# Replacements in a nanobody against a Staphylococcus felis DUF1798 protein

The nanobody covers a mostly helical surface of the DUF1798 domain-containing protein from Staphylococcus felis, where aromatic and aliphatic side chains lie among charged and polar ones. All structures and effects on binding described here are computed predictions, not measurements.

Target sequence: MVSNLNQDLLLIKERYTLARNGYQFDFDNEIKPFVQRVDHHMSEFKRYEHEVLGIQYFNQTHFNNLIQLIEDLSITCHYPKTSLKIFMNQYKTVQHHIQMLQ

Starting nanobody (VHH, 126 residues): EVQLVESGGGLVQPGGSLRLSCAASGFDIRIFAMSWVRQAPGKGLEWIGRIRFLDRTDYNPSLKSLVTISRDNSKNTLYLQMNSLRAEDTATYYCARLPMFLQSAPGYNLALYDYWGQGTTVTVSS

Predicted starting complex, target first:
């Protein structure tokens, strides 16, 4: 569960780095399959909501925010127009939330 | 320049059906979340539904059985199909876009939308 989240976050950062360096992702062969992979992992993660909300200091707001941010990042990481400041703030927030689950 | 232009409004009899269009320019509708919103005369704005990345949709629960949102990526156009129309569906219908970094934000929060069309008017009357 958490290992998939960590792996997806690392891939998100790698894709954003590639996009900022000029790589143009193909929508049908690269972007769409990646977003579908992340969506699948998020649907699996949602099934553990009860267990996750039992973790001290991890509440419903953290749970909803983690899912929303990863889903948004899985799309925006492919586009260099995505602000570096916004991307890194969202990335660090997700990283912190995942740390709380470990 | 981002522009949204709604069309397809008009007079429809109760029980009828209508499809509205929202022609988008200046951005790729595949990668932005977009909503339909309506305003009946003298009333506030009412969120109808949204289409997101991978054509995932969510709807106002009170309208879900009556409406379908779709898009045609080759025409960069968003659609609202409305069925079994009633007098209370008389309204001005708008399309609106969420910023890319808010694609998973709650669709019903209308303050989040960065671009709006000028609207198209639907009148449901005998």
């Amino acid at each position: 569960m958490v290992s998939n989240l960590n792996q997806d976050l690392l891939l998100i950062k790698e894709r954003y780095t590639l996009a900022r360096n000029g790589y143009q992702f193909d929508f049908d062969n690269e972007i769409k399959p990646f977003v579908q992979r992340v969506d699948h992992h998020m649907s699996e993660f949602k099934r553990y909501e009860h267990e996750v909300l039992g973790i001290q200091y991890f509440n419903q707001t953290h749970f909803n925010n983690l899912i929303q941010l990863i889903e948004d990042l899985s799309i925006t990481c492919h586009y260099p127009k995505t602000s570096l400041k916004i991307f890194m703030n969202q990335y660090k927030t997700v990283q912190h939330h995942i740390q709380m689950l470990q | 320049e981002v522009q949204l232009v709604e069309s397809g409004g008009g007079l429809v009899q109760p029980g009828g059906s209508l499809r509205l269009s929202c022609a988008a320019s200046g951005f790729d509708i595949r990668i932005f979340a977009m909503s339909w919103v309506r305003q009946a005369p003298g009333k506030g704005l009412e969120w109808i539904g949204r289409i997101r990345f991978l054509d995932r949709t969510d709807y106002n629960p009170s309208l879900k059985s009556l409406v379908t949102i779709s898009r045609d990526n080759s025409k960069n156009t968003l659609y609202l199909q409305m069925n079994s129309l009633r007098a209370e569906d008389t309204a001005t219908y708008y399309c609106a876009r969420l910023p890319m970094f808010l694609q998973s934000a709650p669709g019903y929060n209308l303050a989040l939308y960065d671009y709006w069309g000028q609207g198209t008017t639907v009148t449901v009357s005998s």

Numbering is sequential along each chain and follows no antibody scheme. In the starting design, CDR1 residues Arg30 and Ile31 rest on target Phe27 and Tyr79, respectively. In CDR2, Phe53 meets target Phe27, Val35 and Ile75, Leu54 lies against target Lys32, and Arg56 pairs with target Asp39. CDR3 covers target Gln68, Asp72, Thr76, Tyr79 and Ile86.

Every replacement is in the binder. Each variant is built on, and compared with, the best design so far, called the working design.

## 1. Phe101→Tyr

The Phe101→Tyr variant is predicted to perform better against the target than the starting design, and becomes the working design. Both rings lie against target Ile86. Tyrosine keeps the aromatic packing and adds a polar hydroxyl, but no new contact explains the gain.

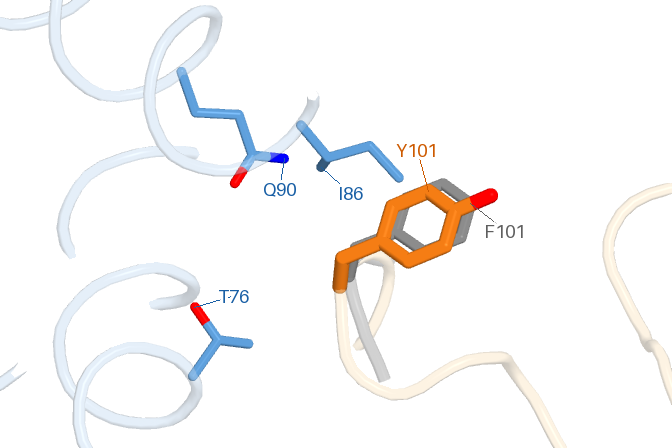
Phe101→Tyr, with the old side chain in gray, the new one in orange, and target Thr76, Ile86 and Gln90 in blue. Here and below, any dashes link polar atoms that lie close in one sampled model; a bond that most other predictions lack is treated as absent in the text.

## 2. Arg56→Lys and Ser104→Leu

The computed change in binding for this pair is a decrease, and the variant cannot be placed reliably. In the working design, Arg56 forms a salt bridge with target Asp39, while Ser104 in CDR3 touches target Gln68 and hydrogen-bonds to Asp72. Lysine's shorter reach or leucine's bulk and missing hydroxyl could be responsible.

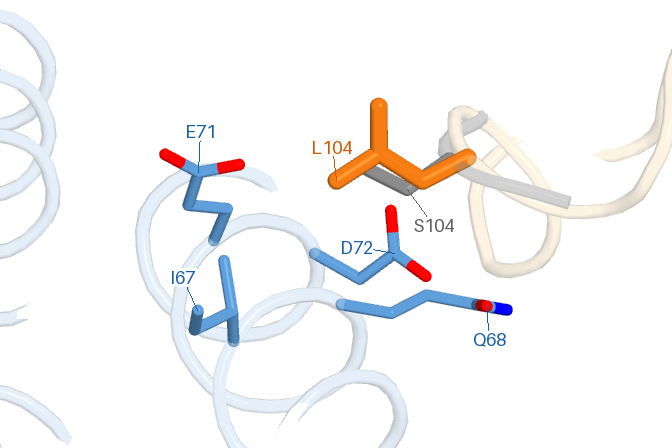
Ser104→Leu beside target Gln68, Glu71 and Asp72.

## 3. Ile31→Val

Ile31→Val is predicted to leave binding about the same and is not kept. Isoleucine touches target Phe27 and Tyr79 in the working design, whereas valine, one carbon smaller, reaches only Phe27. The lost contact seems to matter little here.

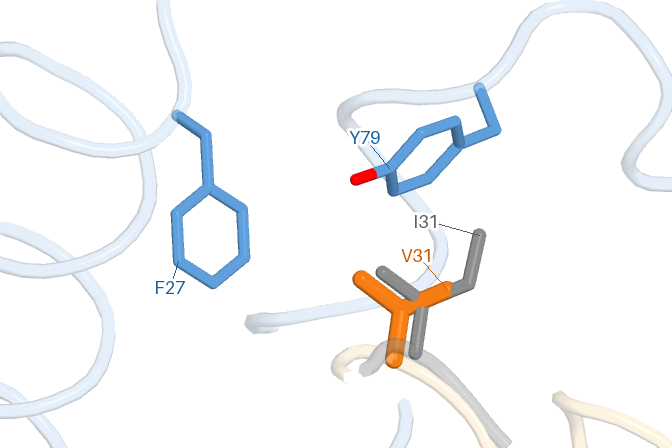
Ile31→Val with target Phe27 and Tyr79.

## 4. Ser104→Thr

The Ser104→Thr variant is predicted to perform on par with the working design, so serine stays. Threonine retains both hydrogen bonds to target Asp72 and trades packing against target Gln68 for a hydrogen bond to its backbone. The shared hydroxyl probably explains the tolerance. New contacts from binder Phe53 to the target's own Ile31, and from binder Gln103 to Asp72, bring no net gain.

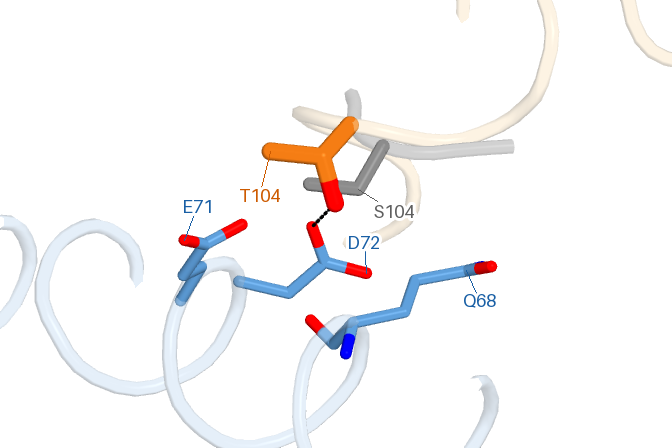
Ser104→Thr near target Gln68, Glu71 and Asp72.

## 5. Arg56→His

Essentially no change in binding is computed for Arg56→His, and arginine stays. The salt bridge to target Asp39 gives way to a marginal contact from the shorter, mostly neutral histidine, suggesting that the bridge contributes little at this stage.

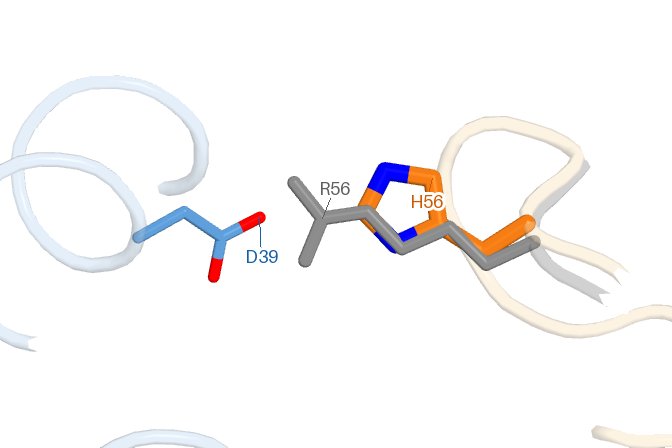
Arg56→His with target Asp39.

## 6. Gln103→Arg

Gln103→Arg is predicted to weaken binding. In the working design this CDR3 glutamine only grazes target Asp72 and Ile75, and the variant gives no dependable complex. Although a positive charge might seem to suit Asp72, the long side chain may be hard to accommodate.

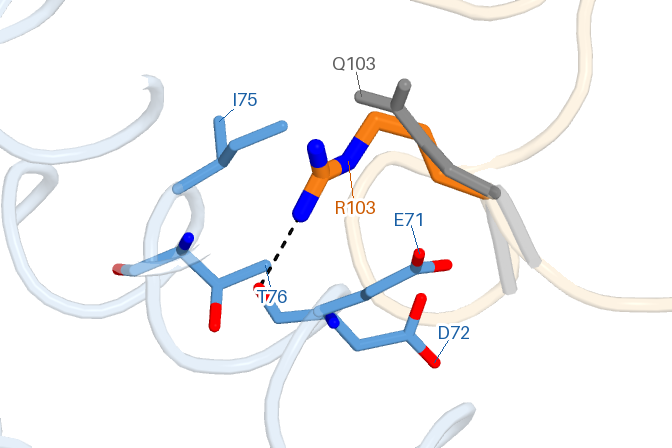
Gln103→Arg beside target Glu71, Asp72, Ile75 and Thr76.

## 7. Tyr101→Asn and Ala105→Leu

This variant is expected to perform worse than the working design, and its placement is uncertain. Asparagine removes the ring that covers target Ile86, while leucine enlarges a CDR3 residue that just brushes target Gln68. Either lost packing or crowding could account for the result.

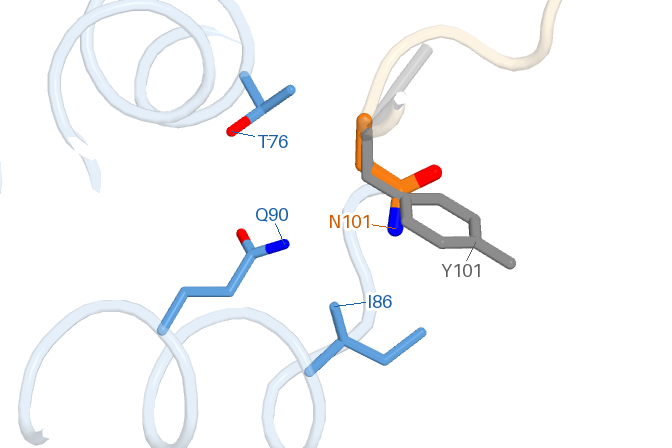
Tyr101→Asn with target Thr76, Ile86 and Gln90.

## 8. Ile31→Asp and Ser104→Lys

Computed binding decreases for this pair, and no reliable arrangement emerges. Aspartate puts a charge where isoleucine meets the rings of target Phe27 and Tyr79. Lysine swaps the compact hydroxyl at target Asp72 for a long, flexible chain. Either could be unfavorable.

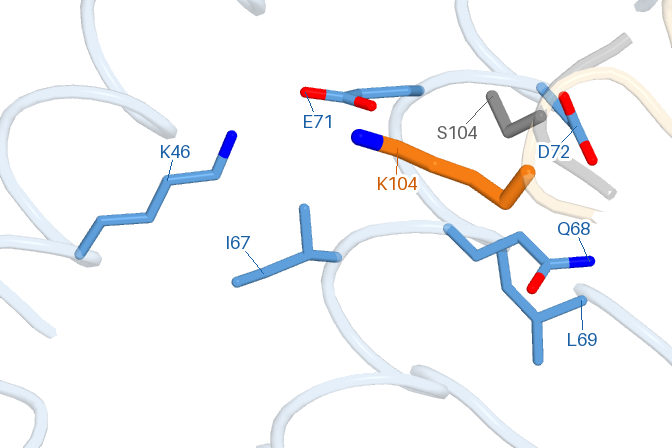
Ser104→Lys, with the variant laid onto the earlier design's pose, near target Gln68, Glu71 and Asp72.

## 9. Phe53→Pro

Phe53→Pro is predicted to strengthen binding and is carried forward. Of phenylalanine's target partners, Phe27, Val35 and Ile75, proline keeps only Ile75. However, binder Arg52 gains a salt bridge to target Glu71, binder Leu54 reaches Val35, and binder Gln103 hydrogen-bonds to the Glu71 backbone. The smaller, more rigid residue may let CDR2 settle in a way that outweighs the lost packing.

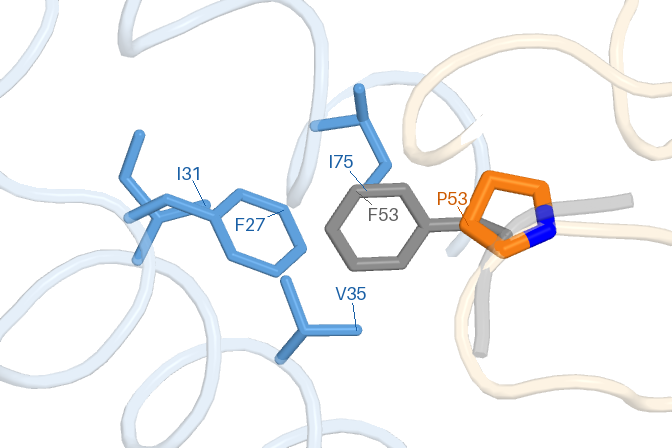
Phe53→Pro with target Phe27, Ile31, Val35 and Ile75.

## 10. Arg30→Trp and Tyr101→Ser

This variant is predicted to perform far worse than the working design and cannot be positioned with confidence. Beforehand, Arg30 lies against target Phe27 and Tyr101 against target Ile86. As in variant 7, losing the ring at position 101 accompanies a decline, but a second replacement again obscures the cause.

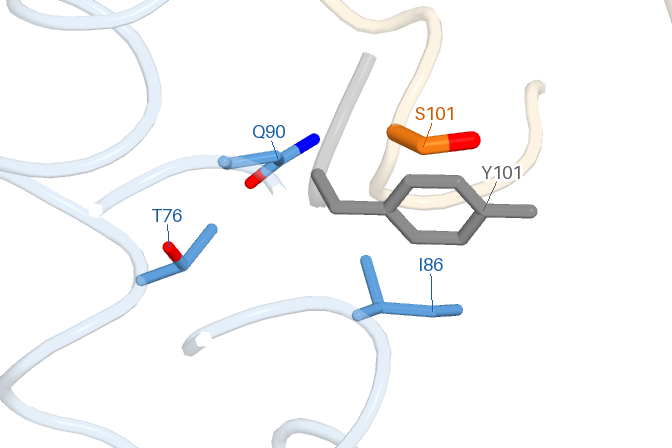
Tyr101→Ser near target Thr76, Ile86 and Gln90.

## 11. Arg52→Asn

The computed change in binding for Arg52→Asn is a large decrease, with no trustworthy model of the complex. Short, neutral asparagine cannot reproduce this CDR2 arginine's salt bridge to target Glu71, which suggests that the charge pair is an important anchor.

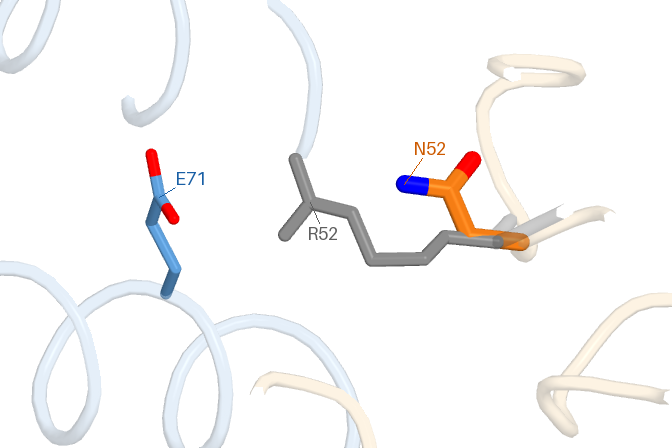
Arg52→Asn with target Glu71.

## 12. Ile31→Val and Gln103→Gly

Together these replacements are predicted to strengthen binding greatly, and both enter the working design. Val31 keeps target Phe27 and Tyr79 and adds Ile75. Gly103 retains the backbone hydrogen bond to target Asp72 but gives up glutamine's side-chain bonds to Asp72 and the Glu71 backbone. Binder Leu54 shifts from target Lys32 to Asp39.

Glycine may allow CDR3 to sit closer or with less strain. Valine alone is neutral in variant 3, but that background lacks Pro53, so neither replacement can be given sole credit.

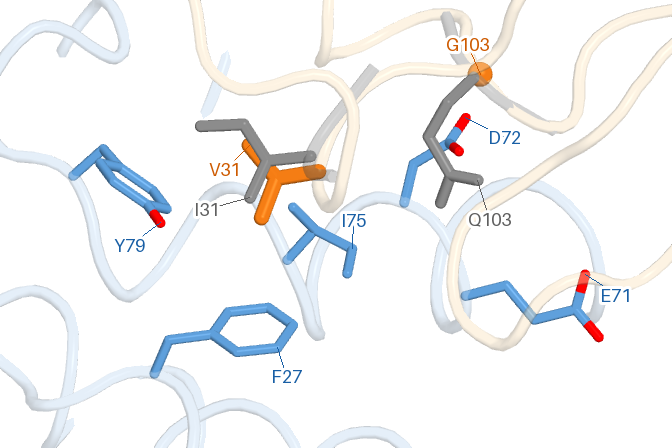
Ile31→Val and Gln103→Gly with target Phe27, Glu71, Asp72, Ile75 and Tyr79.

## 13. Arg30→Val

The Arg30→Val variant is expected to perform far worse than the working design. Both residues contact target Phe27, but only arginine forms a salt bridge with target Asp28. Since the packing survives, the lost charge pair is the likely cause.

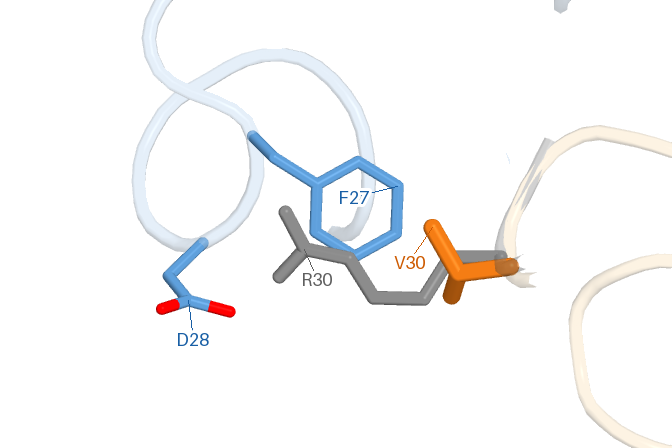
Arg30→Val beside target Phe27 and Asp28.

## 14. Met100→Phe

Computed binding falls sharply for Met100→Phe. This CDR3 methionine spans target Ile75, Thr76 and Tyr79, whereas phenylalanine exchanges Ile75 for Lys81. Binder Tyr101 gains contacts with target Thr82 and Ser83 but loses its backbone hydrogen bond to Gln90. Binder Arg56 loses a salt bridge to target Glu71, and binder Leu54 returns from target Asp39 to Lys32. The rigid ring appears to displace the binder from a fit that flexible methionine permits.

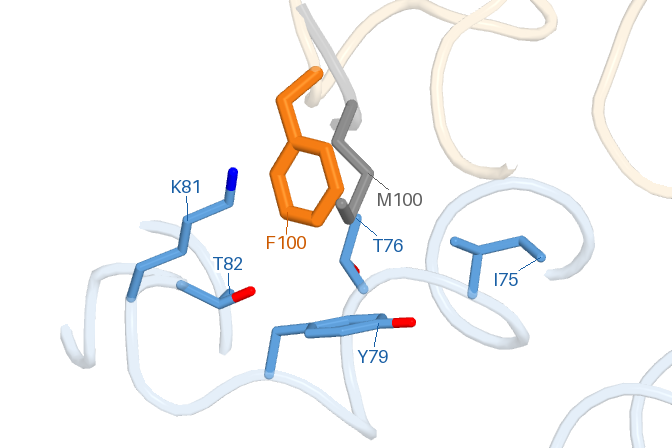
Met100→Phe with target Ile75, Thr76, Tyr79, Lys81 and Thr82.

## 15. Ala105→Pro

Ala105→Pro is predicted to weaken binding greatly, leaving the complex poorly defined. Alanine's faint contacts with target Gln68 and Asp72 do not explain so large an effect. Proline restricts the backbone and lacks an amide hydrogen, so it may distort the adjacent stretch that bonds to Asp72.

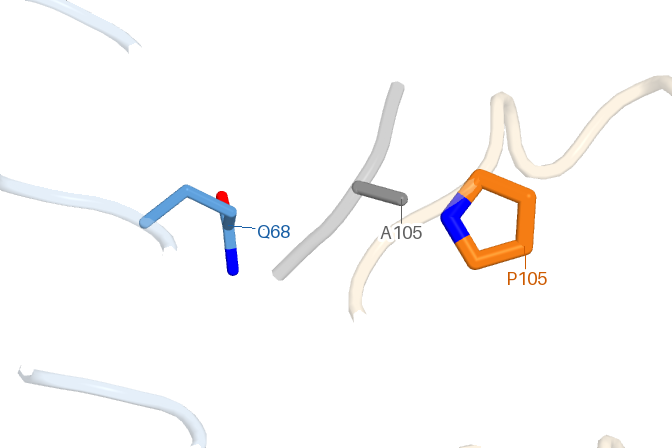
Ala105→Pro near target Gln68.

## 16. Val31→Ile and Met100→Leu

This variant is predicted to perform far worse than the working design. Binder Ile31 keeps target Phe27 and Tyr79 but loses Ile75, and Leu100 keeps target Thr76 but loses Ile75 and Tyr79. Binder Leu54 again moves from target Asp39 to Lys32. Both replacements preserve hydrophobicity, so shape probably matters, although their separate shares are unknown.

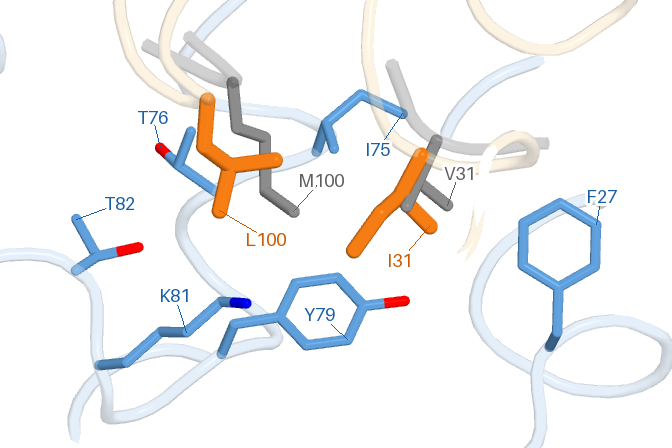
Val31→Ile and Met100→Leu with target Phe27, Ile75, Thr76 and Tyr79.

## 17. Gly103→Tyr and Ala105→Asp

A large decrease in binding is computed for this pair, and the variant has no convincing placement. In the working design, the Gly103 backbone bonds to target Asp72 and Ala105 skims target Gln68 and Asp72. Tyrosine may crowd the loop, and aspartate may be repelled by Asp72.

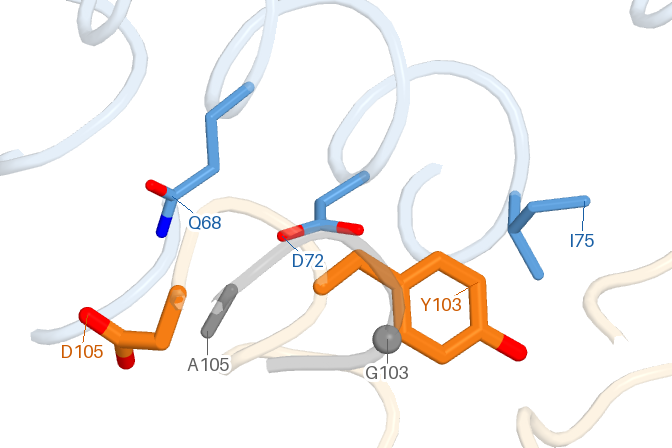
Gly103→Tyr and Ala105→Asp, with the variant laid onto the earlier design's pose, near target Gln68, Asp72 and Ile75.

## 18. Ala105→Asn

Ala105→Asn is predicted to weaken binding greatly. Asparagine turns alanine's slight contact with target Gln68 into a hydrogen bond, but binder Gly103 loses its backbone bond to target Asp72. Every variant that replaces Ala105 fares worse, consistent with alanine serving the shape of the loop.

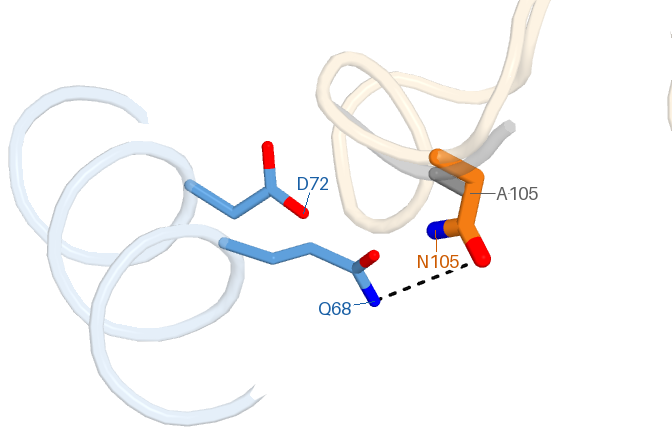
Ala105→Asn beside target Gln68 and Asp72.

## The final design

The best design overall is variant 12, which is predicted to bind far better than the start. It carries Ile31→Val, Phe53→Pro, Phe101→Tyr and Gln103→Gly.

Final sequence: EVQLVESGGGLVQPGGSLRLSCAASGFDIRVFAMSWVRQAPGKGLEWIGRIRPLDRTDYNPSLKSLVTISRDNSKNTLYLQMNSLRAEDTATYYCARLPMYLGSAPGYNLALYDYWGQGTTVTVSS

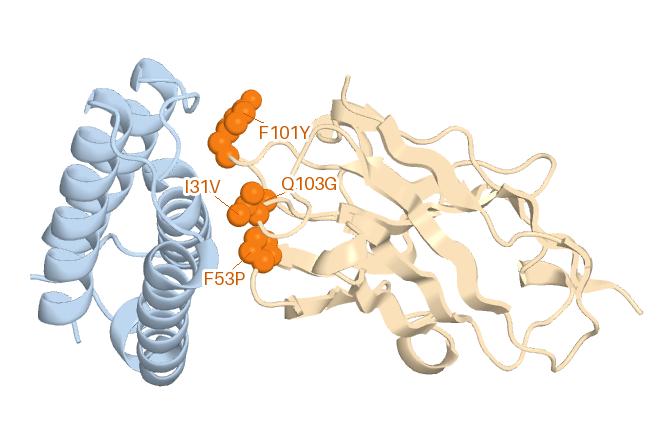
The final complex, with the target in pale blue, the binder in pale orange, and side chains that differ from the start as orange spheres.

## What the target wants from a binder

The predictions favor arginine at binder positions 30 and 52, paired with target Asp28 and Glu71. Binder Arg56 bridges target Asp39 and Glu71, but its importance is less clear: it lies near the like-charged target Lys46, and histidine is tolerated in an earlier design.

On the hydrophobic patch around target Phe27, Ile75 and Tyr79, the favored binder residues are compact Val31 and Pro53 with flexible Met100, all of which touch Ile75. Tyrosine is preferred at binder position 101, over target Ile86.

Along target Gln68 and Asp72, the predictions favor small CDR3 residues: glycine at 103 (tested together with Val31), serine or perhaps threonine at 104, and alanine at 105. They argue against bulky side chains in this stretch, proline at 105, phenylalanine at 100, and removal of either Arg30 or Arg52.